The target is a bacterial DUF4286 family protein: MSDLPEHMLIVTARVDPSVESEWNHWYDAVHLPEILDCPGFLDARRYVTAFDGQREYVTVYRLASPTALDGEIFNARRGWYQFAAHVTATVRAFTALKMETGS

The starting binder is an antibody Fv: VH: EVQLVQSGAEVKKPGASVKVSCKASGYTSNSRLSHWVRQAPGQGLEWMGRILFLNGITNYAQKFQGRVTMTRDTSISTAYMELSRLRSDDTAVYYCARSIMEYWGQGTLVTVSS VL: QSVLTQPPSVSEAPRQRVTISCSGSSSNIIGYFDHWYQQLPGKAPKLLIYYGNKRPAGVSDRFSGSKSGTSASLAISGLQSEDEADYYCAAWDYKLYTYVFGGGTKLTVL

The two are predicted to dock like this:
Amino acid sequence: MSDLPEHMLIVTARVDPSVESEWNHWYDAVHLPEILDCPGFLDARRYVTAFDGQREYVTVYRLASPTALDGEIFNARRGWYQFAAHVTATVRAFTALKMETGS
Amino acid sequence: EVQLVQSGAEVKKPGASVKVSCKASGYTSNSRLSHWVRQAPGQGLEWMGRILFLNGITNYAQKFQGRVTMTRDTSISTAYMELSRLRSDDTAVYYCARSIMEYWGQGTLVTVSS
Amino acid sequence: QSVLTQPPSVSEAPRQRVTISCSGSSSNIIGYFDHWYQQLPGKAPKLLIYYGNKRPAGVSDRFSGSKSGTSASLAISGLQSEDEADYYCAAWDYKLYTYVFGGGTKLTVL
């Protein structure tokens, strides 16, 4: 529990195989560092799975608060740029659900 | 006001190494990305690489791979660039820049001469 | 030579408009990673335009960025003598896996 984010941004993505290697290099070398440079972005990890012969990628960003997504810097840097026509993605923010235990 | 202050000018002999520092001071909200760019006399700008303060991950331009090392000390908001096996064509002003290169240091002249 | 090609110099009269071009390939200049920097004589570079057309705080709206095809442009209107400087375009080159600068353009205000 202490190692899991209180607030997070989850990005899911599928990418055309024709650009997958270039997209991953760009994502790791350029995009992820530029997003982590934004106010309120504390950490991130990328994950991958293969299902039915297709790869799916997930990026989990730890956020200081949901207001990280309102910043001008983040909103200027987000997106898929030269890869936009090749990437299908979802982007959603989550806040930890308080457990119902009574007190 | 964000200011990036670099270490002073250096004179080196061929084959030596140089380590340039860049300290951020003033107000900075979240500048975790540090770049290094050099400019030889009378020449244009040349990007060398960058380091992310969060985890120390680097990305080096191919030309400098194997000769450049970028490090940081998060406790004093300072980035370092070390260039080894210097030669005369490494004579240049070396700049640090933060974020998307919107904040620049004053530059450090490194002269390599025999 | 630079992967990003700029004219070595341009000139124009005060209060007029000038455009500085930056030519690249489909791999590096098109999109949201093209930046423009101004370098006054003896000074560090200063960011003028980022991600193609955005201005940082404190940069005059006399400066604007645009792109078309594999080229980007910096436009400066209402030219002033203090605009005399070198101007550099920059972009990520995903074939070389590095940021690249153009060769720079010296602007003279006559």

The site centres on a target helix running from H25 to D37, where nonpolar A29, V30, P33 and L36 sit beside acidic E34 and D37. It extends to target F41 and the strand at L42, a second helix spanning E72 to R77, and a loop carrying Y81 and Q82. The heavy chain lies mainly against the first helix, while light-chain aromatics cover that helix's beginning, the second helix and the loop.

Residues are numbered sequentially along each chain, not by an antibody scheme. All the structures and outcomes here are computed predictions, and none has been measured.

## Mutant 1: heavy-chain I100S

Heavy-chain I100, in CDR-H3, only grazes target E34 and R77. Carrying I100S, the antibody is probably a far weaker binder than the baseline, which for now is the starting design. The mutant cannot be placed reliably on the target. Such slight contacts do not explain the loss, though the isoleucine may support the shape of its loop.

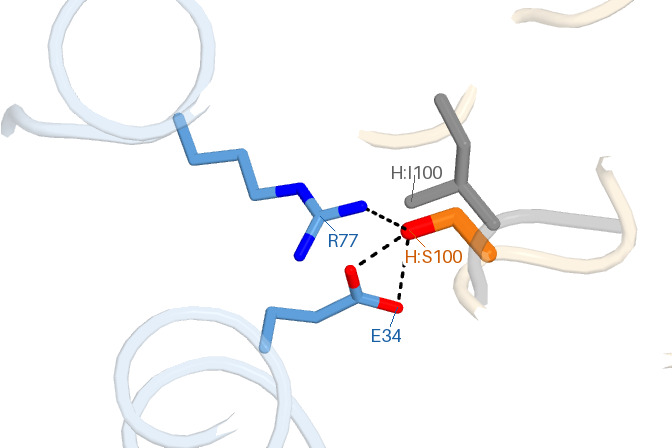
Heavy-chain I100S is shown with the old side chain in gray, the new one in orange, and target E34 and R77 in blue. The close-ups each come from a single predicted structure, whose polar contacts are dashed; the description keeps to bonds found in a majority of the models.

## Mutant 2: heavy-chain S31N

Heavy-chain S31, in CDR-H1, brushes target D37. The S31N mutant's predicted affinity is about the same as the baseline's, so serine stays. The asparagine hydrogen-bonds to the backbone of target F41. Heavy-chain R32 already bonds there, which may be why the addition brings so little.

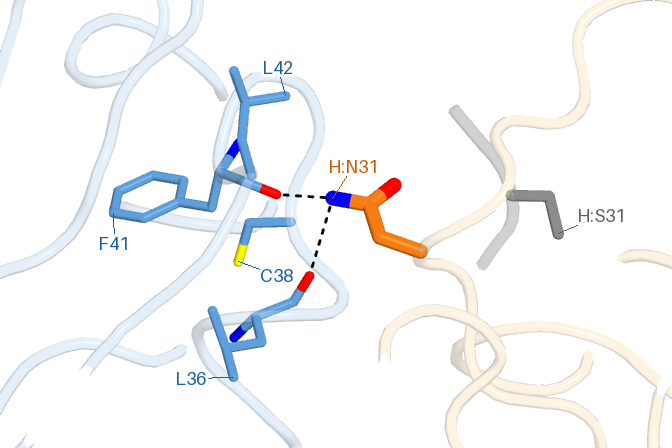
Heavy-chain S31N appears beside target L36, C38, F41 and L42, with the old binder laid onto the new pose.

## Mutant 3: heavy-chain L52F

Heavy-chain L52, in CDR-H2, rests against target P33. L52F is likely beneficial for binding, and it becomes the baseline. The phenylalanine keeps target P33 and also reaches L36, so the larger ring plausibly buries more of the helix's nonpolar face. Elsewhere, light-chain Y50 settles against target I73, and heavy-chain R50 loses its hydrogen bond to the backbone of target A29.

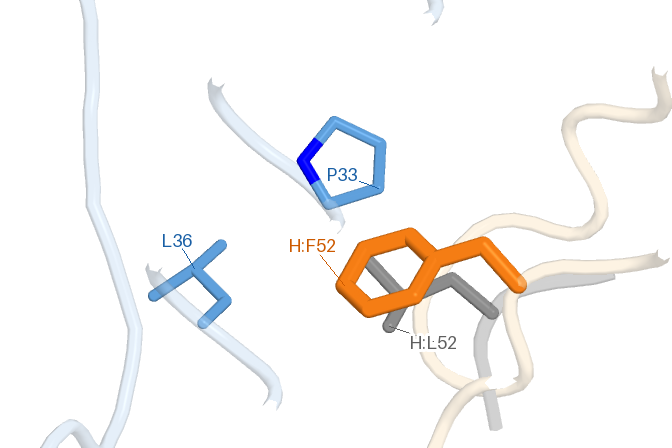
Heavy-chain L52F is shown with target P33 and L36.

## Mutant 4: heavy-chain L54K

Heavy-chain L54, also in CDR-H2, lightly touches target L36 and L42. Following L54K, the target is expected to be bound far worse than by the baseline, and the mutation is dropped.

The lysine hydrogen-bonds to the backbone of target L42, but the pose shifts. Despite new contacts with target E22, A29 and D37, heavy-chain R50 loses its salt bridge to target E34, and light-chain Y50 and Y51 lose their packing with target I73 and hydrogen bond to R77, respectively. A charge beside this nonpolar patch may push the antibody into a poorer fit.

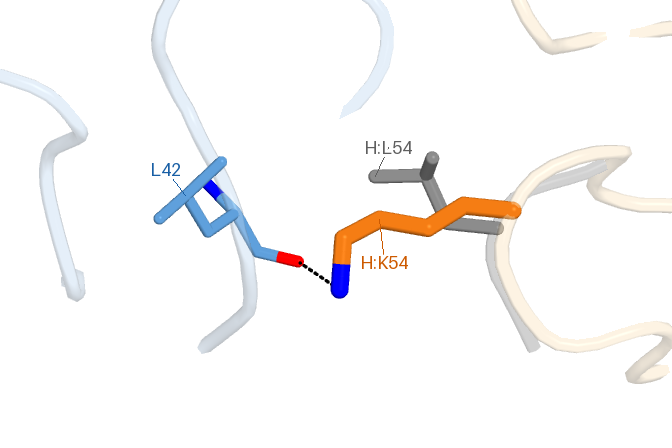
Heavy-chain L54K appears beside target L42, with the old binder laid onto the new pose.

## Mutant 5: heavy-chain S31N with F52 present

In the current baseline, heavy-chain S31 still just brushes target D37. Set against it, S31N is computed to be roughly equivalent and is not kept. This time the asparagine makes only the same glancing contact as serine. Heavy-chain R32 occupies the nearby target backbone, perhaps leaving it little to do.

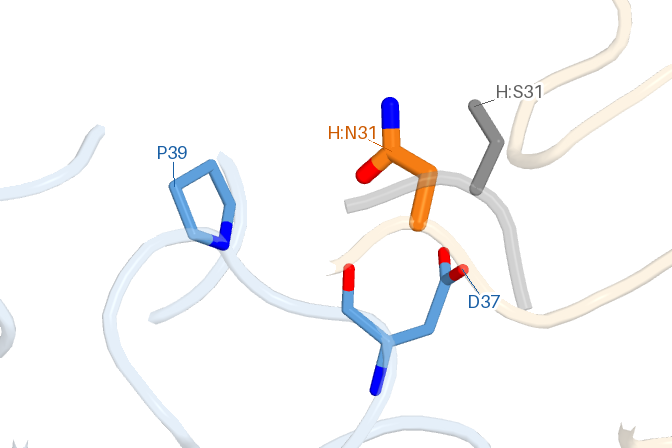
Heavy-chain S31N is shown with target D37 and P39.

## Mutant 6: heavy-chain S31N + R32S + M101E + light-chain G31T

Heavy-chain S31 grazes target D37, while heavy-chain R32 hydrogen-bonds to the backbone of target L36, F41 and L42 and, through its own backbone, to D37. Heavy-chain M101 (CDR-H3) and light-chain G31 (CDR-L1) make no lasting contact. With these mutations, predicted binding improves, and all four enter the baseline.

Heavy-chain N31 takes over the bonds to the target backbone and lies against L36, leaving heavy-chain S32 only just within reach of target D37. Heavy-chain E101 makes no lasting contact either. Light-chain T31 meets target Y81 and Q82, and light-chain Y32 and Y97 gain hydrogen bonds to target Q82 and H25, respectively. Removing the arginine may make room for the asparagine, but this mutant alone cannot assign the credit.

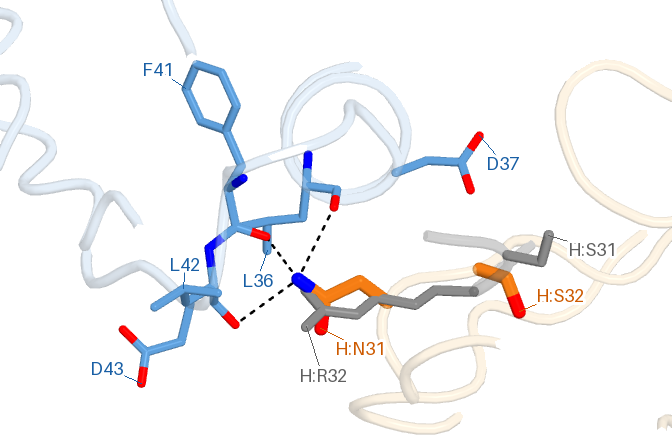
Heavy-chain S31N + R32S appears with target L36, D37, F41, L42 and D43, with the old binder laid onto the new pose.

## Mutant 7: heavy-chain N31S

This reversion replaces the asparagine bonded to the backbone of target L36, F41 and L42. Carrying N31S, the antibody is probably a much weaker binder than the baseline, so asparagine stays.

Serine still engages target L36 and F41 and adds a backbone-to-backbone bond with D37, but it misses L42. Packing is also lost between heavy-chain R50 and target E34, heavy-chain I57 and target A29, and light-chain K54 and target E72. With the neighbouring arginine gone, the amide's longer reach seems important for seating the antibody.

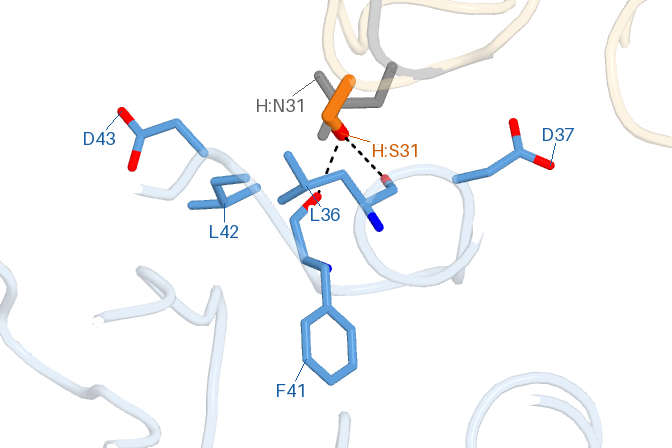
Heavy-chain N31S is shown with target L36, D37, F41, L42 and D43.

## Mutant 8: light-chain Y32L

Light-chain Y32, in CDR-L1, hydrogen-bonds to target W26 and Q82 and leans on Y81. The Y32L mutant's modelled affinity is far lower than the baseline's, and tyrosine is retained. No dependable pose emerges. Leucine has neither a hydroxyl nor an aromatic ring, and either loss could matter.

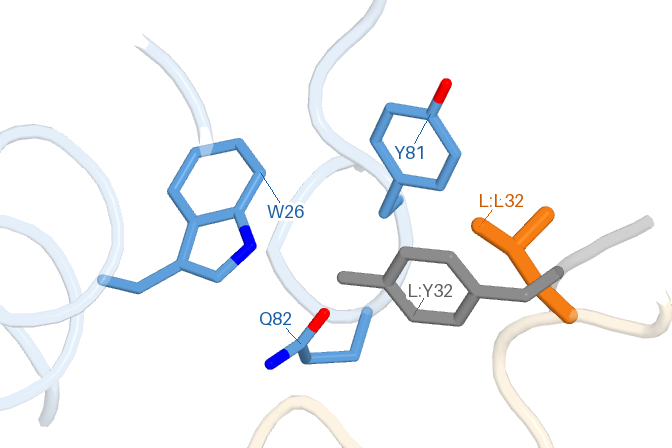
Light-chain Y32L is shown with target W26, Y81 and Q82.

## Mutant 9: light-chain T31V

Light-chain T31 sits against target Y81 and Q82. T31V is likely neutral for binding, and the baseline stands. Valine, nearly the same shape, packs against the same residues, suggesting that this position uses threonine's bulk more than its hydroxyl.

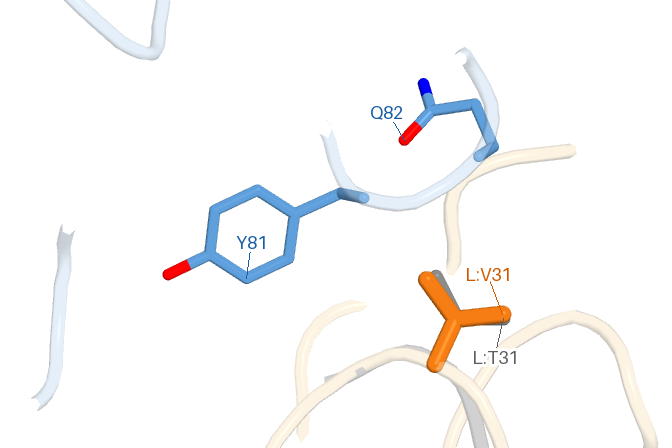
Light-chain T31V is shown with target Y81 and Q82.

## Mutant 10: heavy-chain L33P + I100T + light-chain Y32W + Y97A

Heavy-chain L33 covers target P33 and E34, and heavy-chain I100 grazes target D37 and R77. Light-chain Y32 engages target W26, Y81 and Q82, while light-chain Y97, in CDR-L3, hydrogen-bonds to target H25 and lies against H25 and V30. Following these mutations, the target is predicted to be bound far worse, and none is kept.

The complex has no reliable pose. Proline could distort CDR-H1, threonine offers less nonpolar surface, tryptophan may crowd its site, and alanine removes a ring, but their effects cannot be separated.

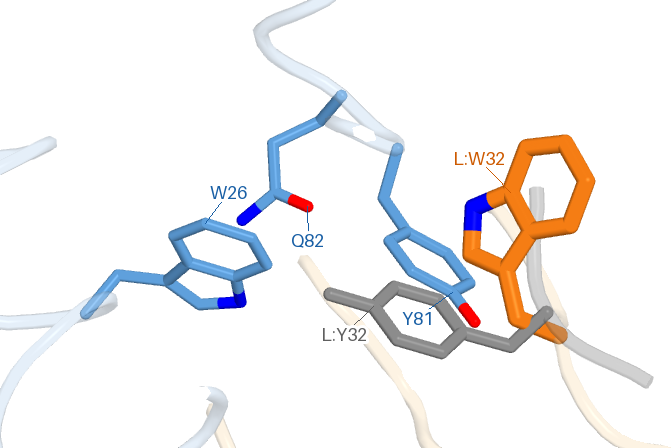
Light-chain Y32W appears with target W26, Y81 and Q82, with the mutant laid onto the earlier design's pose.

## Mutant 11: heavy-chain N31M

Heavy-chain N31 holds the backbone of target L36, F41 and L42. Set against the baseline, N31M is computed to be far worse and is discarded. Its placement on the target is uncertain. Methionine has length but no amide, so alongside the serine result this suggests a need for both reach and hydrogen bonding.

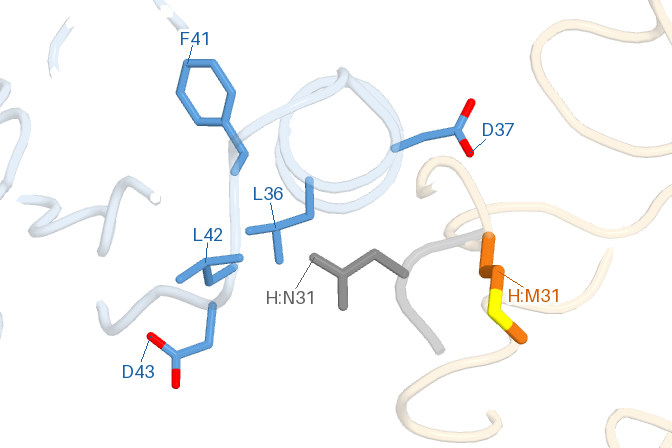
Heavy-chain N31M appears with target L36, D37, F41, L42 and D43, with the mutant laid onto the earlier design's pose.

## Mutant 12: heavy-chain N59I

Heavy-chain N59, in CDR-H2, just reaches target A29. With N59I, predicted binding improves, and this becomes the baseline. The isoleucine lightly touches target A29 and V30, and heavy-chain R50 regains its bond to the backbone of target A29. A nonpolar side chain may suit these small nonpolar residues better, although the direct contacts are slight and the benefit could be indirect.

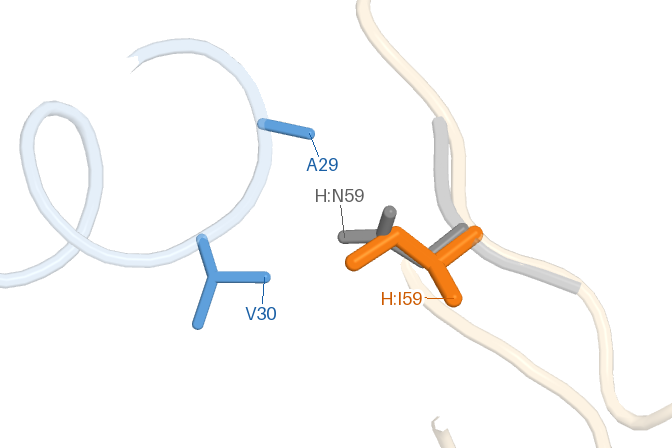
Heavy-chain N59I is shown with target A29 and V30.

## Mutant 13: heavy-chain I57R

Heavy-chain I57, in the same loop, rests on target A29. Carrying I57R, the antibody is probably a far weaker binder than the baseline, so isoleucine stays. The pose shifts, and the arginine merely skims target D28 without forming a salt bridge. It seems to give up a compact nonpolar contact for little in return.

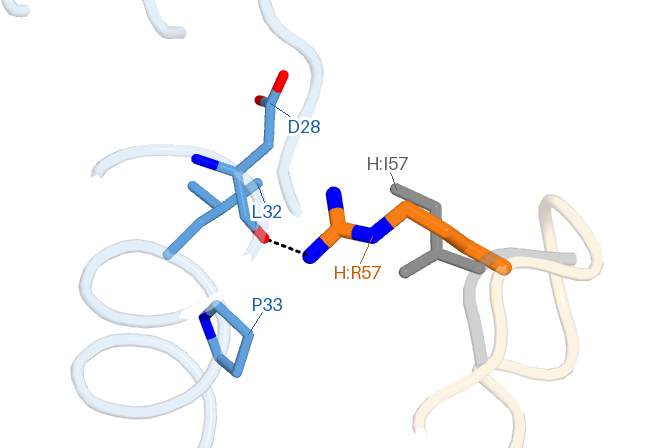
Heavy-chain I57R appears with target D28, L32 and P33, with the old binder laid onto the new pose.

## Mutant 14: heavy-chain F52V

Heavy-chain F52 spans target P33 and L36. The F52V mutant's predicted affinity is lower than the baseline's, and the ring is retained. Valine reaches only target P33, and heavy-chain I57 comes away from target A29. Since leucine also falls short, covering target L36 as well looks like phenylalanine's advantage.

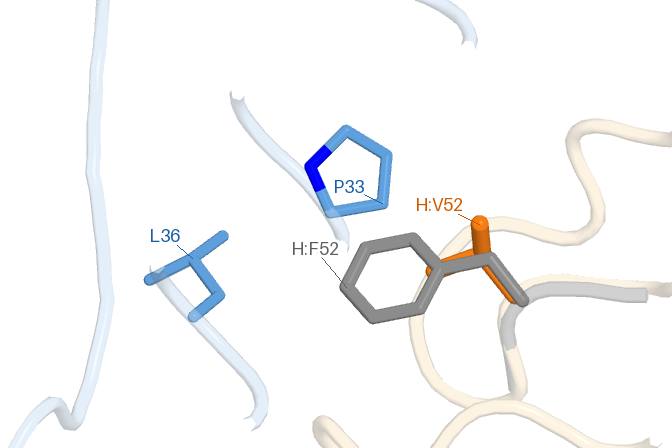
Heavy-chain F52V is shown with target P33 and L36.

## Mutant 15: light-chain G52D

Light-chain G52, in CDR-L2, has no consistent contact with the target. G52D is likely neutral for binding and is not adopted. Light-chain Y32 gains packing against target Q82, but the aspartate itself finds no partner, which probably explains the tolerance.

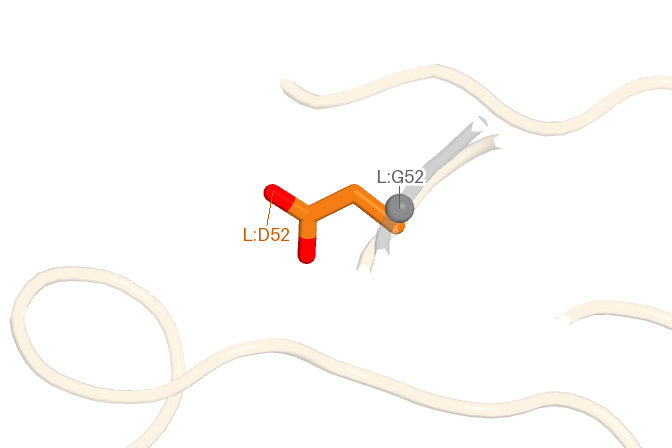
Light-chain G52D is shown, with no target residue close enough to draw.

## Mutant 16: heavy-chain S34E

Heavy-chain S34, in CDR-H1, makes no lasting contact with the target. Following S34E, the target is expected to be bound about as well as by the baseline, which stays unchanged. The glutamate also remains out of contact, so its charge apparently matters little.

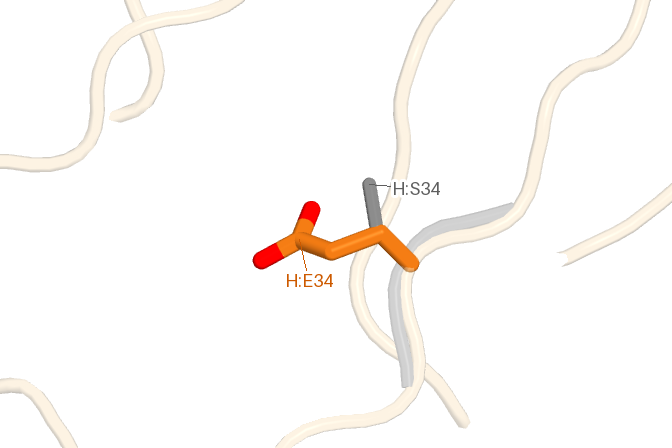
Heavy-chain S34E is shown, with no target residue near enough to include.

## Mutant 17: heavy-chain F53L

Heavy-chain F53, in CDR-H2, does not steadily engage the target. Set against the baseline, F53L is computed to be about equivalent and is left out. Leucine makes no regular contact either, though the backbone of heavy-chain L33 gains a hydrogen bond to target D37. Unlike heavy-chain F52, this ring seems dispensable.

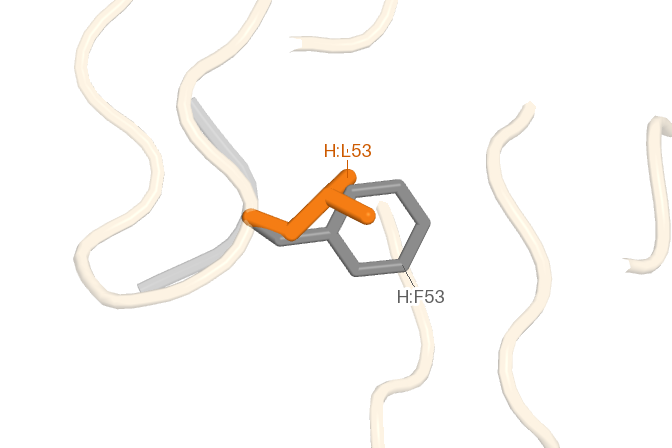
Heavy-chain F53L is shown, with no target residue within drawing distance.

## Mutant 18: heavy-chain F52Y + light-chain Y32N + Y51F + Y94V

Heavy-chain F52 covers target P33 and L36, and light-chain Y32 engages target W26, Y81 and Q82. Light-chain Y51 (CDR-L2) lies along target A76 and R77, hydrogen-bonding to the latter, and light-chain Y94 (CDR-L3) touches target Q82. With these mutations, predicted binding weakens sharply, and the baseline stands.

There is no trustworthy pose to inspect. Losing light-chain Y32 is a plausible cause, given mutant 8, but any of the other mutations could contribute.

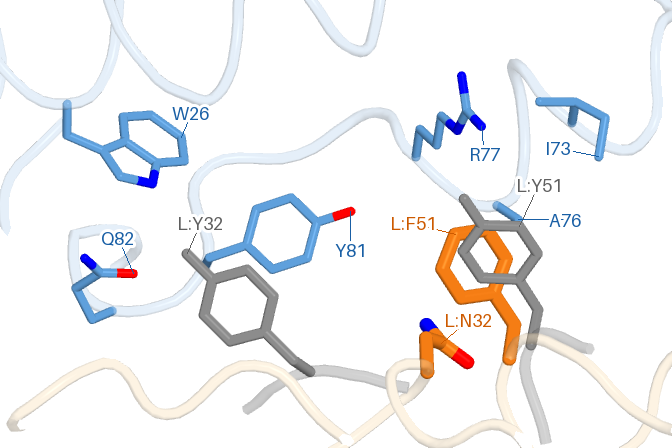
Light-chain Y51F + Y32N appears with target W26, I73, A76, R77, Y81 and Q82, with the mutant laid onto the earlier design's pose.

## The final design and what the target wants

The best design is mutant 12: VH: EVQLVQSGAEVKKPGASVKVSCKASGYTSNNSLSHWVRQAPGQGLEWMGRIFFLNGITIYAQKFQGRVTMTRDTSISTAYMELSRLRSDDTAVYYCARSIEEYWGQGTLVTVSS VL: QSVLTQPPSVSEAPRQRVTISCSGSSSNIITYFDHWYQQLPGKAPKLLIYYGNKRPAGVSDRFSGSKSGTSASLAISGLQSEDEADYYCAAWDYKLYTYVFGGGTKLTVL

It carries heavy-chain S31N + R32S + L52F + N59I + M101E and light-chain G31T. It is predicted to bind far better than the starting design, through a confidently modelled interface.

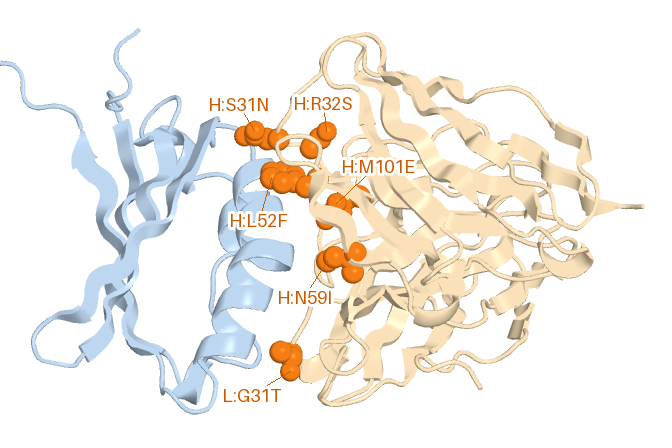
The final complex has the target in pale blue, the binder in pale orange, and side chains that differ from the start as orange spheres.

The predictions favor nonpolar cover along the target's first helix: phenylalanine at heavy-chain 52 across target P33 and L36, and isoleucines at heavy-chain 57 and 59 near target A29. They also favor a hydrogen-bonding side chain that reaches the backbone of target L36, F41 and L42, supplied by asparagine at heavy-chain 31 once heavy-chain R32 is gone. Heavy-chain R50 and S99 provide polar partners for target E34 and D37, though neither is tested by mutation.

At target W26, Y81 and Q82, the preference is for tyrosine at light-chain 32, with threonine or valine serving about equally at light-chain 31. Light-chain Y50, Y51, W92, Y94 and Y97 extend the aromatic surface, but their individual worth is unresolved.

The predictions argue against long, positively charged side chains at heavy-chain 54 and 57, smaller aliphatic ones at heavy-chain 52, serine or methionine in place of the engaged heavy-chain N31, and leucine at light-chain 32. Light-chain 52 and heavy-chain 34 and 53, which lack lasting contacts, tolerate the mutations tried but gain nothing. A glancing contact is no guarantee of such freedom: heavy-chain L54 and I100 hardly meet the target, yet both are best left in place.